# Mutations in a minibinder against an HTH LytTR-type domain-containing protein

The target is an HTH LytTR-type domain-containing protein from Eubacteriales.

Target sequence: MNVIVEEQEDLIEDQVVIYCREENQEIRKIKGFIKNINTKLCTSLDFKKVMITPDEIYYIESVDKKTFVYIKDKVLECSLKLYEIEDRFKEFSFFRANKSTIVNVMYIKDINILLNRNLLVTLESKEKITISRRNVKDFRKLIGWE

Starting binder sequence: HLTREEVEELLKQAAKGDDPRHFAQGVFRPVRFYLRVGTPREEIIQQAIRGFGISRELAEEVVSLLEREQ

Folding the sequences together gives this model.
Amino acid sequence: MNVIVEEQEDLIEDQVVIYCREENQEIRKIKGFIKNINTKLCTSLDFKKVMITPDEIYYIESVDKKTFVYIKDKVLECSLKLYEIEDRFKEFSFFRANKSTIVNVMYIKDINILLNRNLLVTLESKEKITISRRNVKDFRKLIGWE
Amino acid sequence: HLTREEVEELLKQAAKGDDPRHFAQGVFRPVRFYLRVGTPREEIIQQAIRGFGISRELAEEVVSLLEREQ
């Protein structure tokens, strides 16, 4: 893959153009990364604001009207509701697993089918998340299982 | 030592929303996470108190339970 950078003083804003034969998985990852550079989520821990990028997030859970964001070694608080986070990061690998949980598909390690046809995903953090039966079809499309 | 069922019941009683069972499970997840990543015990207790508004005594019981279940 060739990468070319040309500086042009008269641009109003920086641009990225991708020439490819097909928008495959590799190209989608590149596109998602470029969009994430300028998108951050404001969270808090111990009275200070912590700005994170969505690729740092394992999953997000709403508990008792509070939003908790799980990263590698911390649980952070966020003032946004789950639907607001979904809207902000539409083109990222977040998936609404159920009414209270958004999972980052990039961190799923394995998937088990439960007797009630829910899915149980295990993340690299070893946490287990249930994907509700009504969301399973969309999940399979997202990960290319269908 | 309190049983898992006793701790769950105390957490359900501490819930302020309309889904006490979900609250109880929602407290277990971050505590289990912090234990797994090796966070010092006192820090886990403080995070549980601040994040979920539970008493220190209940936070200690949650941590002790999950330590035994590891």

All structures and binding effects described here, however reasonable they appear, are computed rather than measured.

## Val37→Leu

Val37→Leu scores above the starting design, which is the first template. In binder helix 2, valine only grazes target Lys72 and Asp73, whereas leucine rests against Asp73, and binder Lys16 gains a backbone hydrogen bond to target Asp64. These added contacts may explain the gain. The mutant becomes the template.

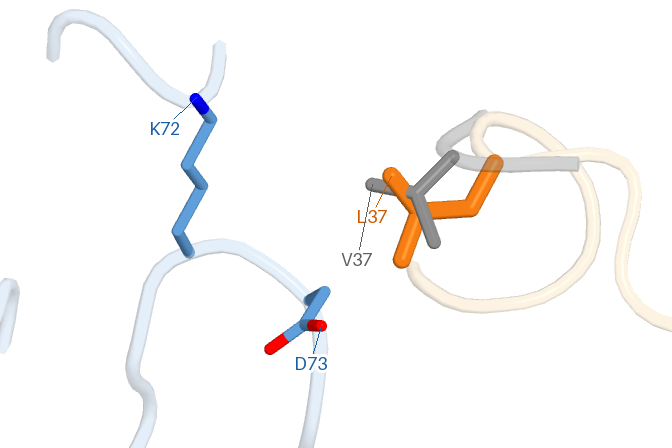
Val37→Leu near target Lys72 and Asp73, with the old side chain gray, the new one orange and target residues blue. Dashes in these pictures mark polar contacts in a single prediction; the text counts only contacts that most of the models share.

## Phe33→His

Phe33→His scores far below the template and is discarded. The helix 2 phenylalanine lies against target Tyr70, Asp73, Lys74 and Val75. With the smaller, more polar histidine, no reliable binding arrangement is predicted, so its contacts cannot be compared.

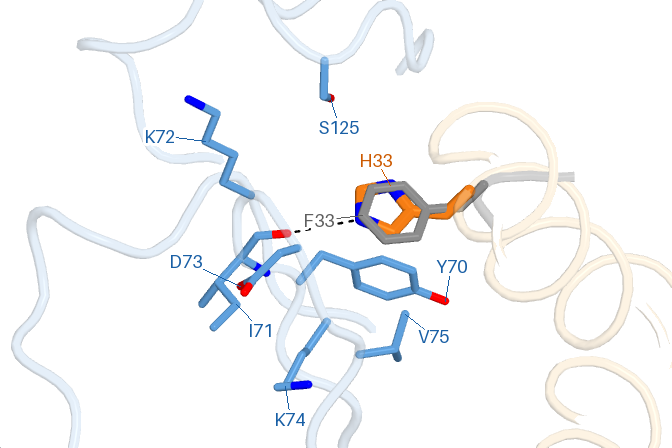
Phe33→His with target Tyr70, Ile71, Lys72, Asp73, Lys74, Val75 and Ser125.

## Pro30→Phe

Pro30→Phe is expected to help greatly. Proline in helix 2 contacts target Tyr70 and Val75, while phenylalanine keeps Val75 and reaches Phe68. The ring probably covers this hydrophobic patch better, and removing proline may also relieve helical strain. Although binder Phe33 loses contact with target Asp73, the mutant is the new template.

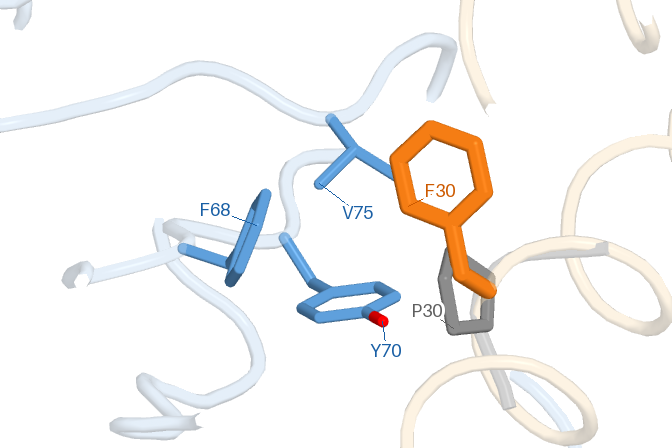
Pro30→Phe with target Phe68, Tyr70 and Val75.

## Arg36→Trp

Arg36→Trp is inferior by the score and is not kept. The helix 2 arginine leans on target Lys126 and forms a salt bridge with Glu127. Tryptophan contacts Ser125 and Lys126 but offers no charge. Binder Arg32 gains a bridge to Glu127, apparently without making up for the loss.

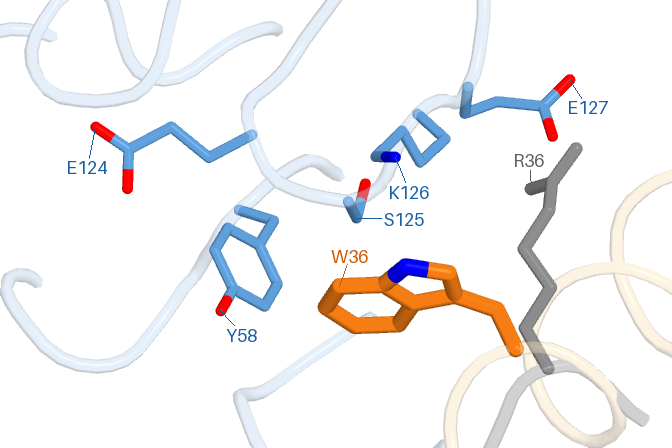
Arg36→Trp with target Tyr58, Glu124, Ser125, Lys126 and Glu127.

## Phe33→His alongside Phe30

On the Phe30 template, Phe33→His is expected to hurt. Histidine keeps target Tyr70 and Val75 and hydrogen-bonds to the Ile71 backbone, but gives up phenylalanine's contacts with Lys74 and Glu127. Here the new bond seems not to repay the lost packing, and Phe33 stays.

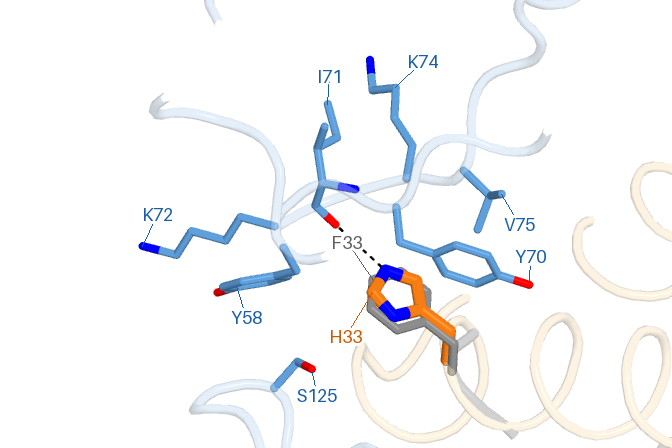
Phe33→His with target Tyr58, Tyr70, Ile71, Lys72, Lys74, Val75 and Ser125.

## Arg4→Glu

Arg4→Glu scores level with the template, which is retained. Neither side chain at this helix 1 position makes lasting contact with the target, which probably explains why reversing the charge matters so little.

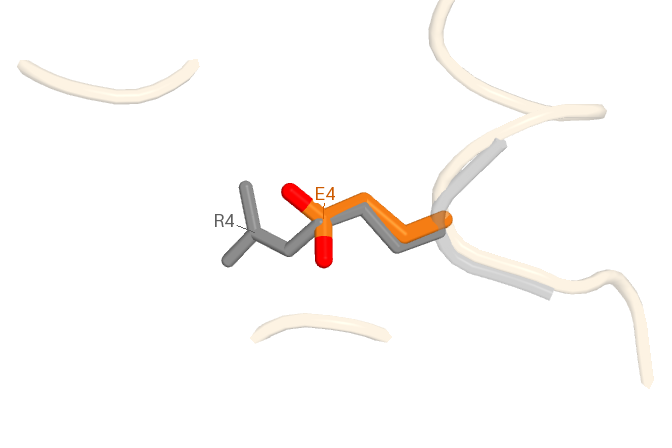
Arg4→Glu, with no target residue near enough to be drawn.

## Lys16→Gly

Lys16→Gly leaves the score essentially unchanged and is not adopted. This binder loop residue hydrogen-bonds to target Asp64 through its backbone, which glycine does too, so the lysine side chain appears dispensable.

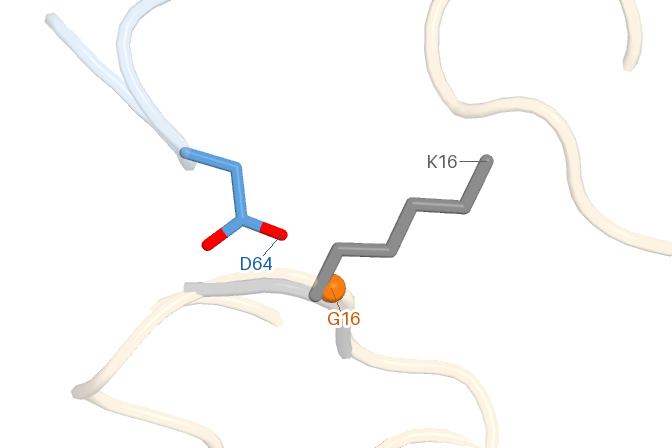
Lys16→Gly with target Asp64.

## His22→Asn, Gly26→Ala and Leu37→Val

Together, His22→Asn, Gly26→Ala and Leu37→Val score on a par with the template, which stands. All lie in helix 2. His22 hydrogen-bonds to target Glu61 and Ser100 and contacts Val63, whereas asparagine only brushes Ser62 and Ser100. Ala26 meets Val63 more firmly than glycine does, and Val37 keeps target Asp73. Losses and gains may cancel.

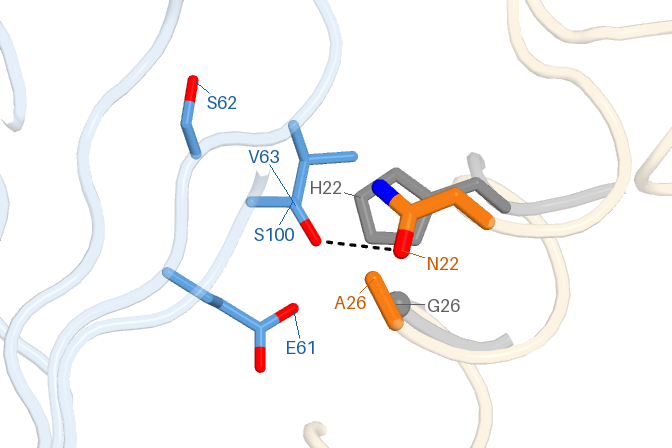
His22→Asn and Gly26→Ala with target Glu61, Ser62, Val63 and Ser100.

## Phe30→Lys

Phe30→Lys is expected to hurt severely and is rejected. Lysine still touches target Val75 but loses Phe68. A flexible, charged side chain is likely a poor cover for this hydrophobic patch, and neither it nor proline reaches Phe68 as the ring does.

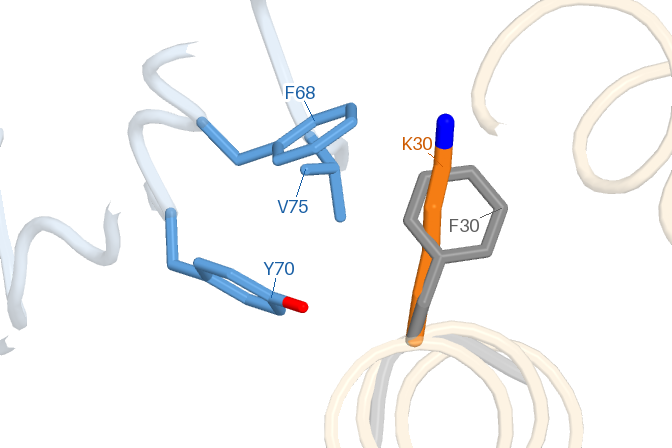
Phe30→Lys with target Phe68, Tyr70 and Val75.

## Phe33→His, Leu37→Ala and Gly51→Ala

The combination of Phe33→His, Leu37→Ala and Gly51→Ala is superior by the score and becomes the template. His33 keeps target Tyr70, Lys74 and Val75, trades Glu127 for Tyr58, and hydrogen-bonds to the backbone of Ile71 and Lys74. Ala37 still touches target Asp73. In helix 3, Ala51 preserves glycine's backbone hydrogen bond to target Lys66 and adds contact with Phe68. Binder Arg32 also gains a salt bridge to target Glu127.

No single mutation can be credited. Histidine alone scores below both templates on which it is tested, so its value appears to depend on context. A smaller neighbor at position 37 may let it settle closer to the target backbone.

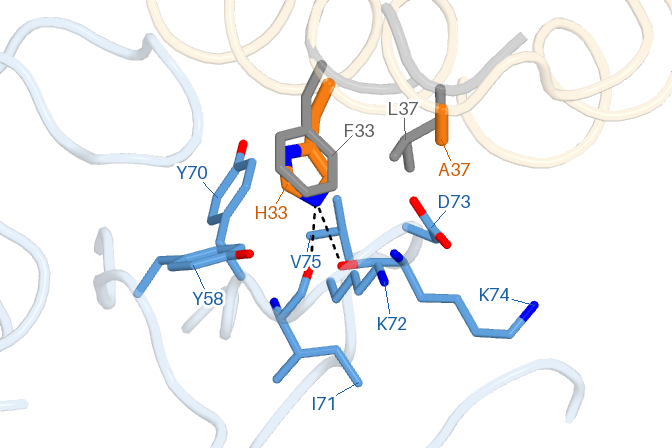
Phe33→His and Leu37→Ala with target Tyr58, Tyr70, Ile71, Lys72, Asp73, Lys74 and Val75.

## Arg29→Lys, Tyr34→Arg and Arg36→Tyr

With Arg29→Lys, Tyr34→Arg and Arg36→Tyr, the mutant scores far below the template and is dropped. Lys29 keeps the salt bridge to target Glu61 but not that to Glu127. Arg34 still contacts target Val75, but loses Lys74 and moves its hydrogen bond from the Val75 backbone to that of Asp73. Tyr36 gives up target Lys126 and Glu127 and scarcely reaches Ser125. The penalty may reflect these losses accumulating along helix 2.

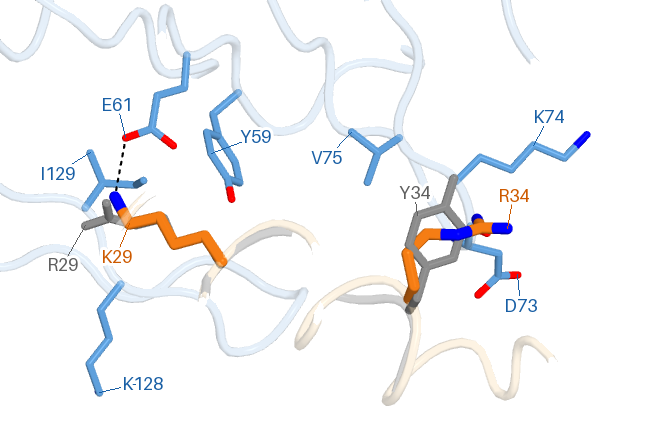
Arg29→Lys and Tyr34→Arg with target Tyr59, Glu61, Asp73, Lys74, Val75, Lys128 and Ile129.

## Arg4→His, Gly26→Lys and Ala37→Pro

Arg4→His, Gly26→Lys and Ala37→Pro are jointly expected to hurt greatly, so none is kept. Position 4 remains away from the target, and Pro37 still contacts target Asp73. Lys26 fills the space by target Glu61 and Val63 and hydrogen-bonds to the Ser62 backbone, while binder His22 loses its hold on Glu61, Val63 and Ser100. Binder Asp18 gains hydrogen bonds to target Asp64 but brings like charges together. Crowding, repulsion and proline's distortion of the helix could each contribute.

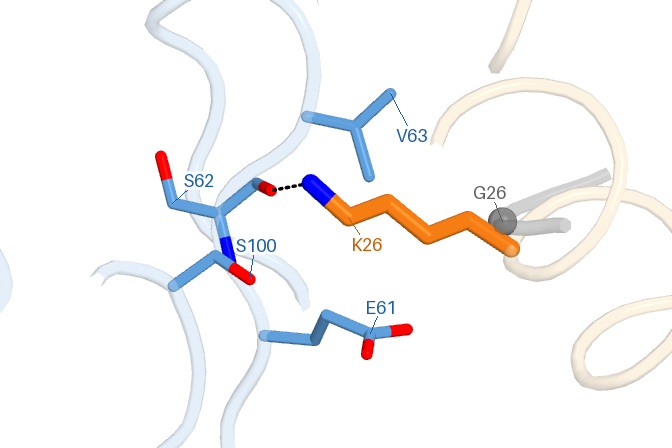
Gly26→Lys with target Glu61, Ser62, Val63 and Ser100.

## Arg29→Asn

Arg29→Asn is expected neither to help nor to hurt, and the template stands. Arginine's salt bridges to target Glu61 and Glu127 give way to a hydrogen bond with Glu61. Binder Arg32 also loses its bridge to Glu127, while binder His33 gains a hydrogen bond there. The polar network seems able to rearrange at little cost.

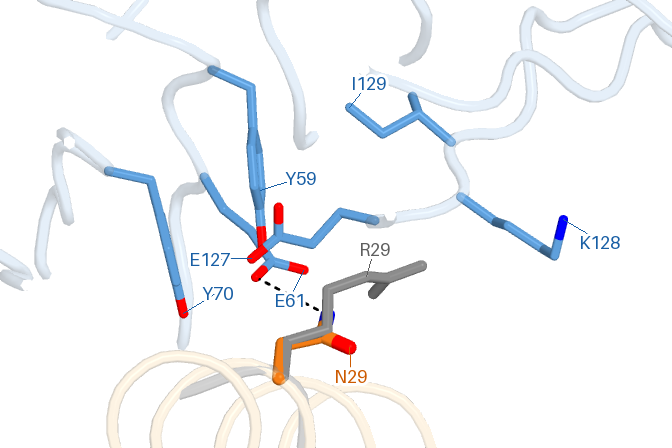
Arg29→Asn with target Tyr59, Glu61, Tyr70, Glu127, Lys128 and Ile129.

## Phe52→Leu

By the score, Phe52→Leu is comparable to the template, and it is not carried forward. Leucine in helix 3 keeps target Phe68 but loses Val63, which binder Phe23 now contacts. Binder Asp19 gains a salt bridge to target Lys99. A smaller hydrophobic residue seems sufficient here.

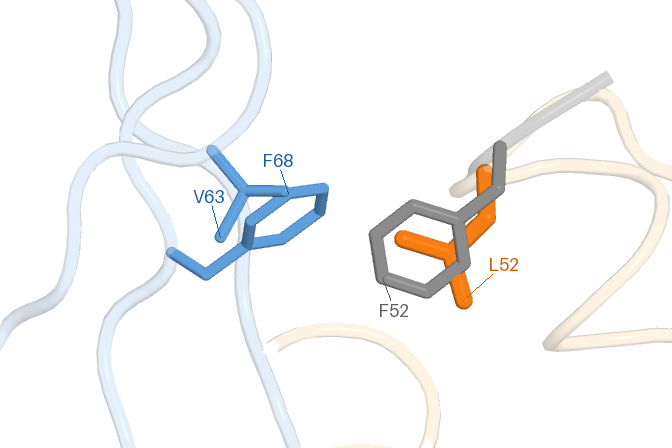
Phe52→Leu with target Val63 and Phe68.

## Lys16→Asn, Arg29→Asn and His33→Val

The mutant carrying Lys16→Asn, Arg29→Asn and His33→Val scores below the template and is set aside. Asn16 makes a backbone hydrogen bond to target Asp64, which lysine here only skims. Asn29 replaces its salt bridges with a hydrogen bond to target Glu61 and contact with Tyr70. Val33 lies against target Tyr70, Asp73, Lys74 and Val75, but loses Tyr58 and both hydrogen bonds to the target backbone. Since Arg29→Asn alone is neutral and position 16 tolerates glycine, valine is the likeliest cause, though it is not tested separately.

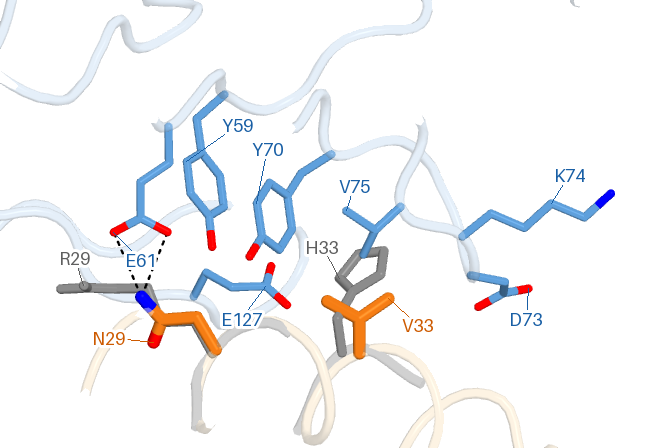
His33→Val and Arg29→Asn with target Tyr59, Glu61, Tyr70, Asp73, Lys74, Val75 and Glu127.

## Phe23→Leu, Arg32→Ala and Arg36→Phe

Phe23→Leu, Arg32→Ala and Arg36→Phe together prove inferior by the score and are not adopted. Leu23 keeps contact with target Asp64, Ala32 makes no persistent contact, and Phe36 rests on target Lys126 and Glu127. Both mutated arginines lose their salt bridges to Glu127, as does binder Arg29. A new hydrogen bond from binder His33 probably cannot replace this charge pairing.

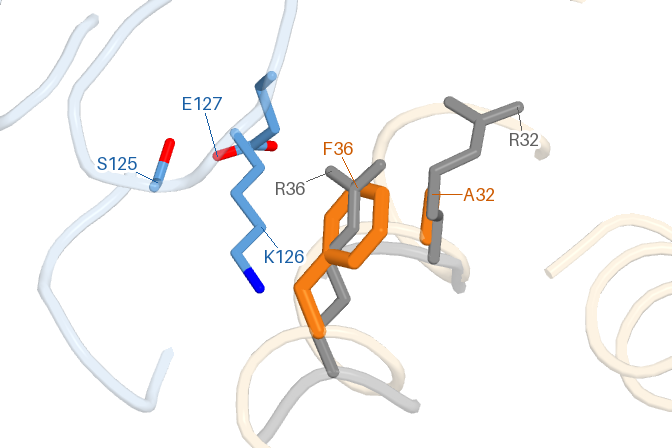
Arg36→Phe and Arg32→Ala with target Ser125, Lys126 and Glu127.

## Final design and target preferences

The best design carries Pro30→Phe, Phe33→His, Val37→Ala and Gly51→Ala relative to the start. It scores far above the starting design, and its interface is predicted with confidence.

Final binder sequence: HLTREEVEELLKQAAKGDDPRHFAQGVFRFVRHYLRAGTPREEIIQQAIRAFGISRELAEEVVSLLEREQ

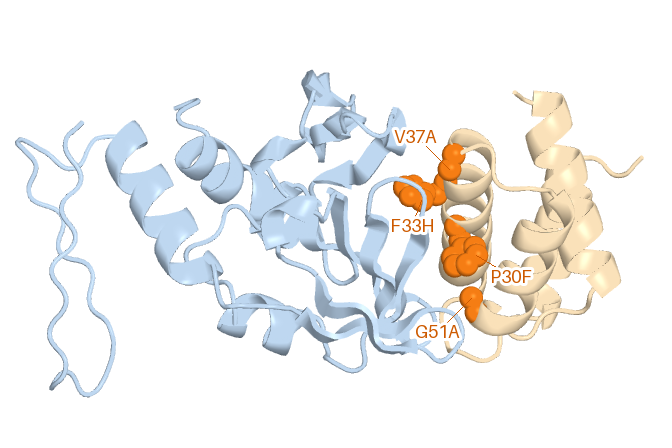
The final complex, with the target pale blue, the binder pale orange and side chains that differ from the start as orange spheres.

The predictions favor a binder whose helix 2 covers target Phe68, Tyr70 and Val75. The clearest preference is for a large hydrophobic ring at binder position 30, supported by Tyr34 on target Lys74 and Val75 and by Ala51 and phenylalanine or leucine at position 52 on target Phe68. Histidine at position 33 bonds to the target backbone, but is favored only in the company of Ala37 and Ala51.

Around this core, the predictions favor positive charge facing target Glu127, particularly Arg36, while position 29 also accepts asparagine. Binder Gln47 and Arg50 pair with target Asp46, and the Gly17 backbone with target Asp64, although these residues are untested. Positions 4 and 16 appear permissive.

The models disfavor lysine or proline at position 30, aromatic replacements for Arg36, and removing all charge pairing with target Glu127. Lys26, Val33, Arg34 and Pro37 also warrant caution, although each is tested only alongside other mutations.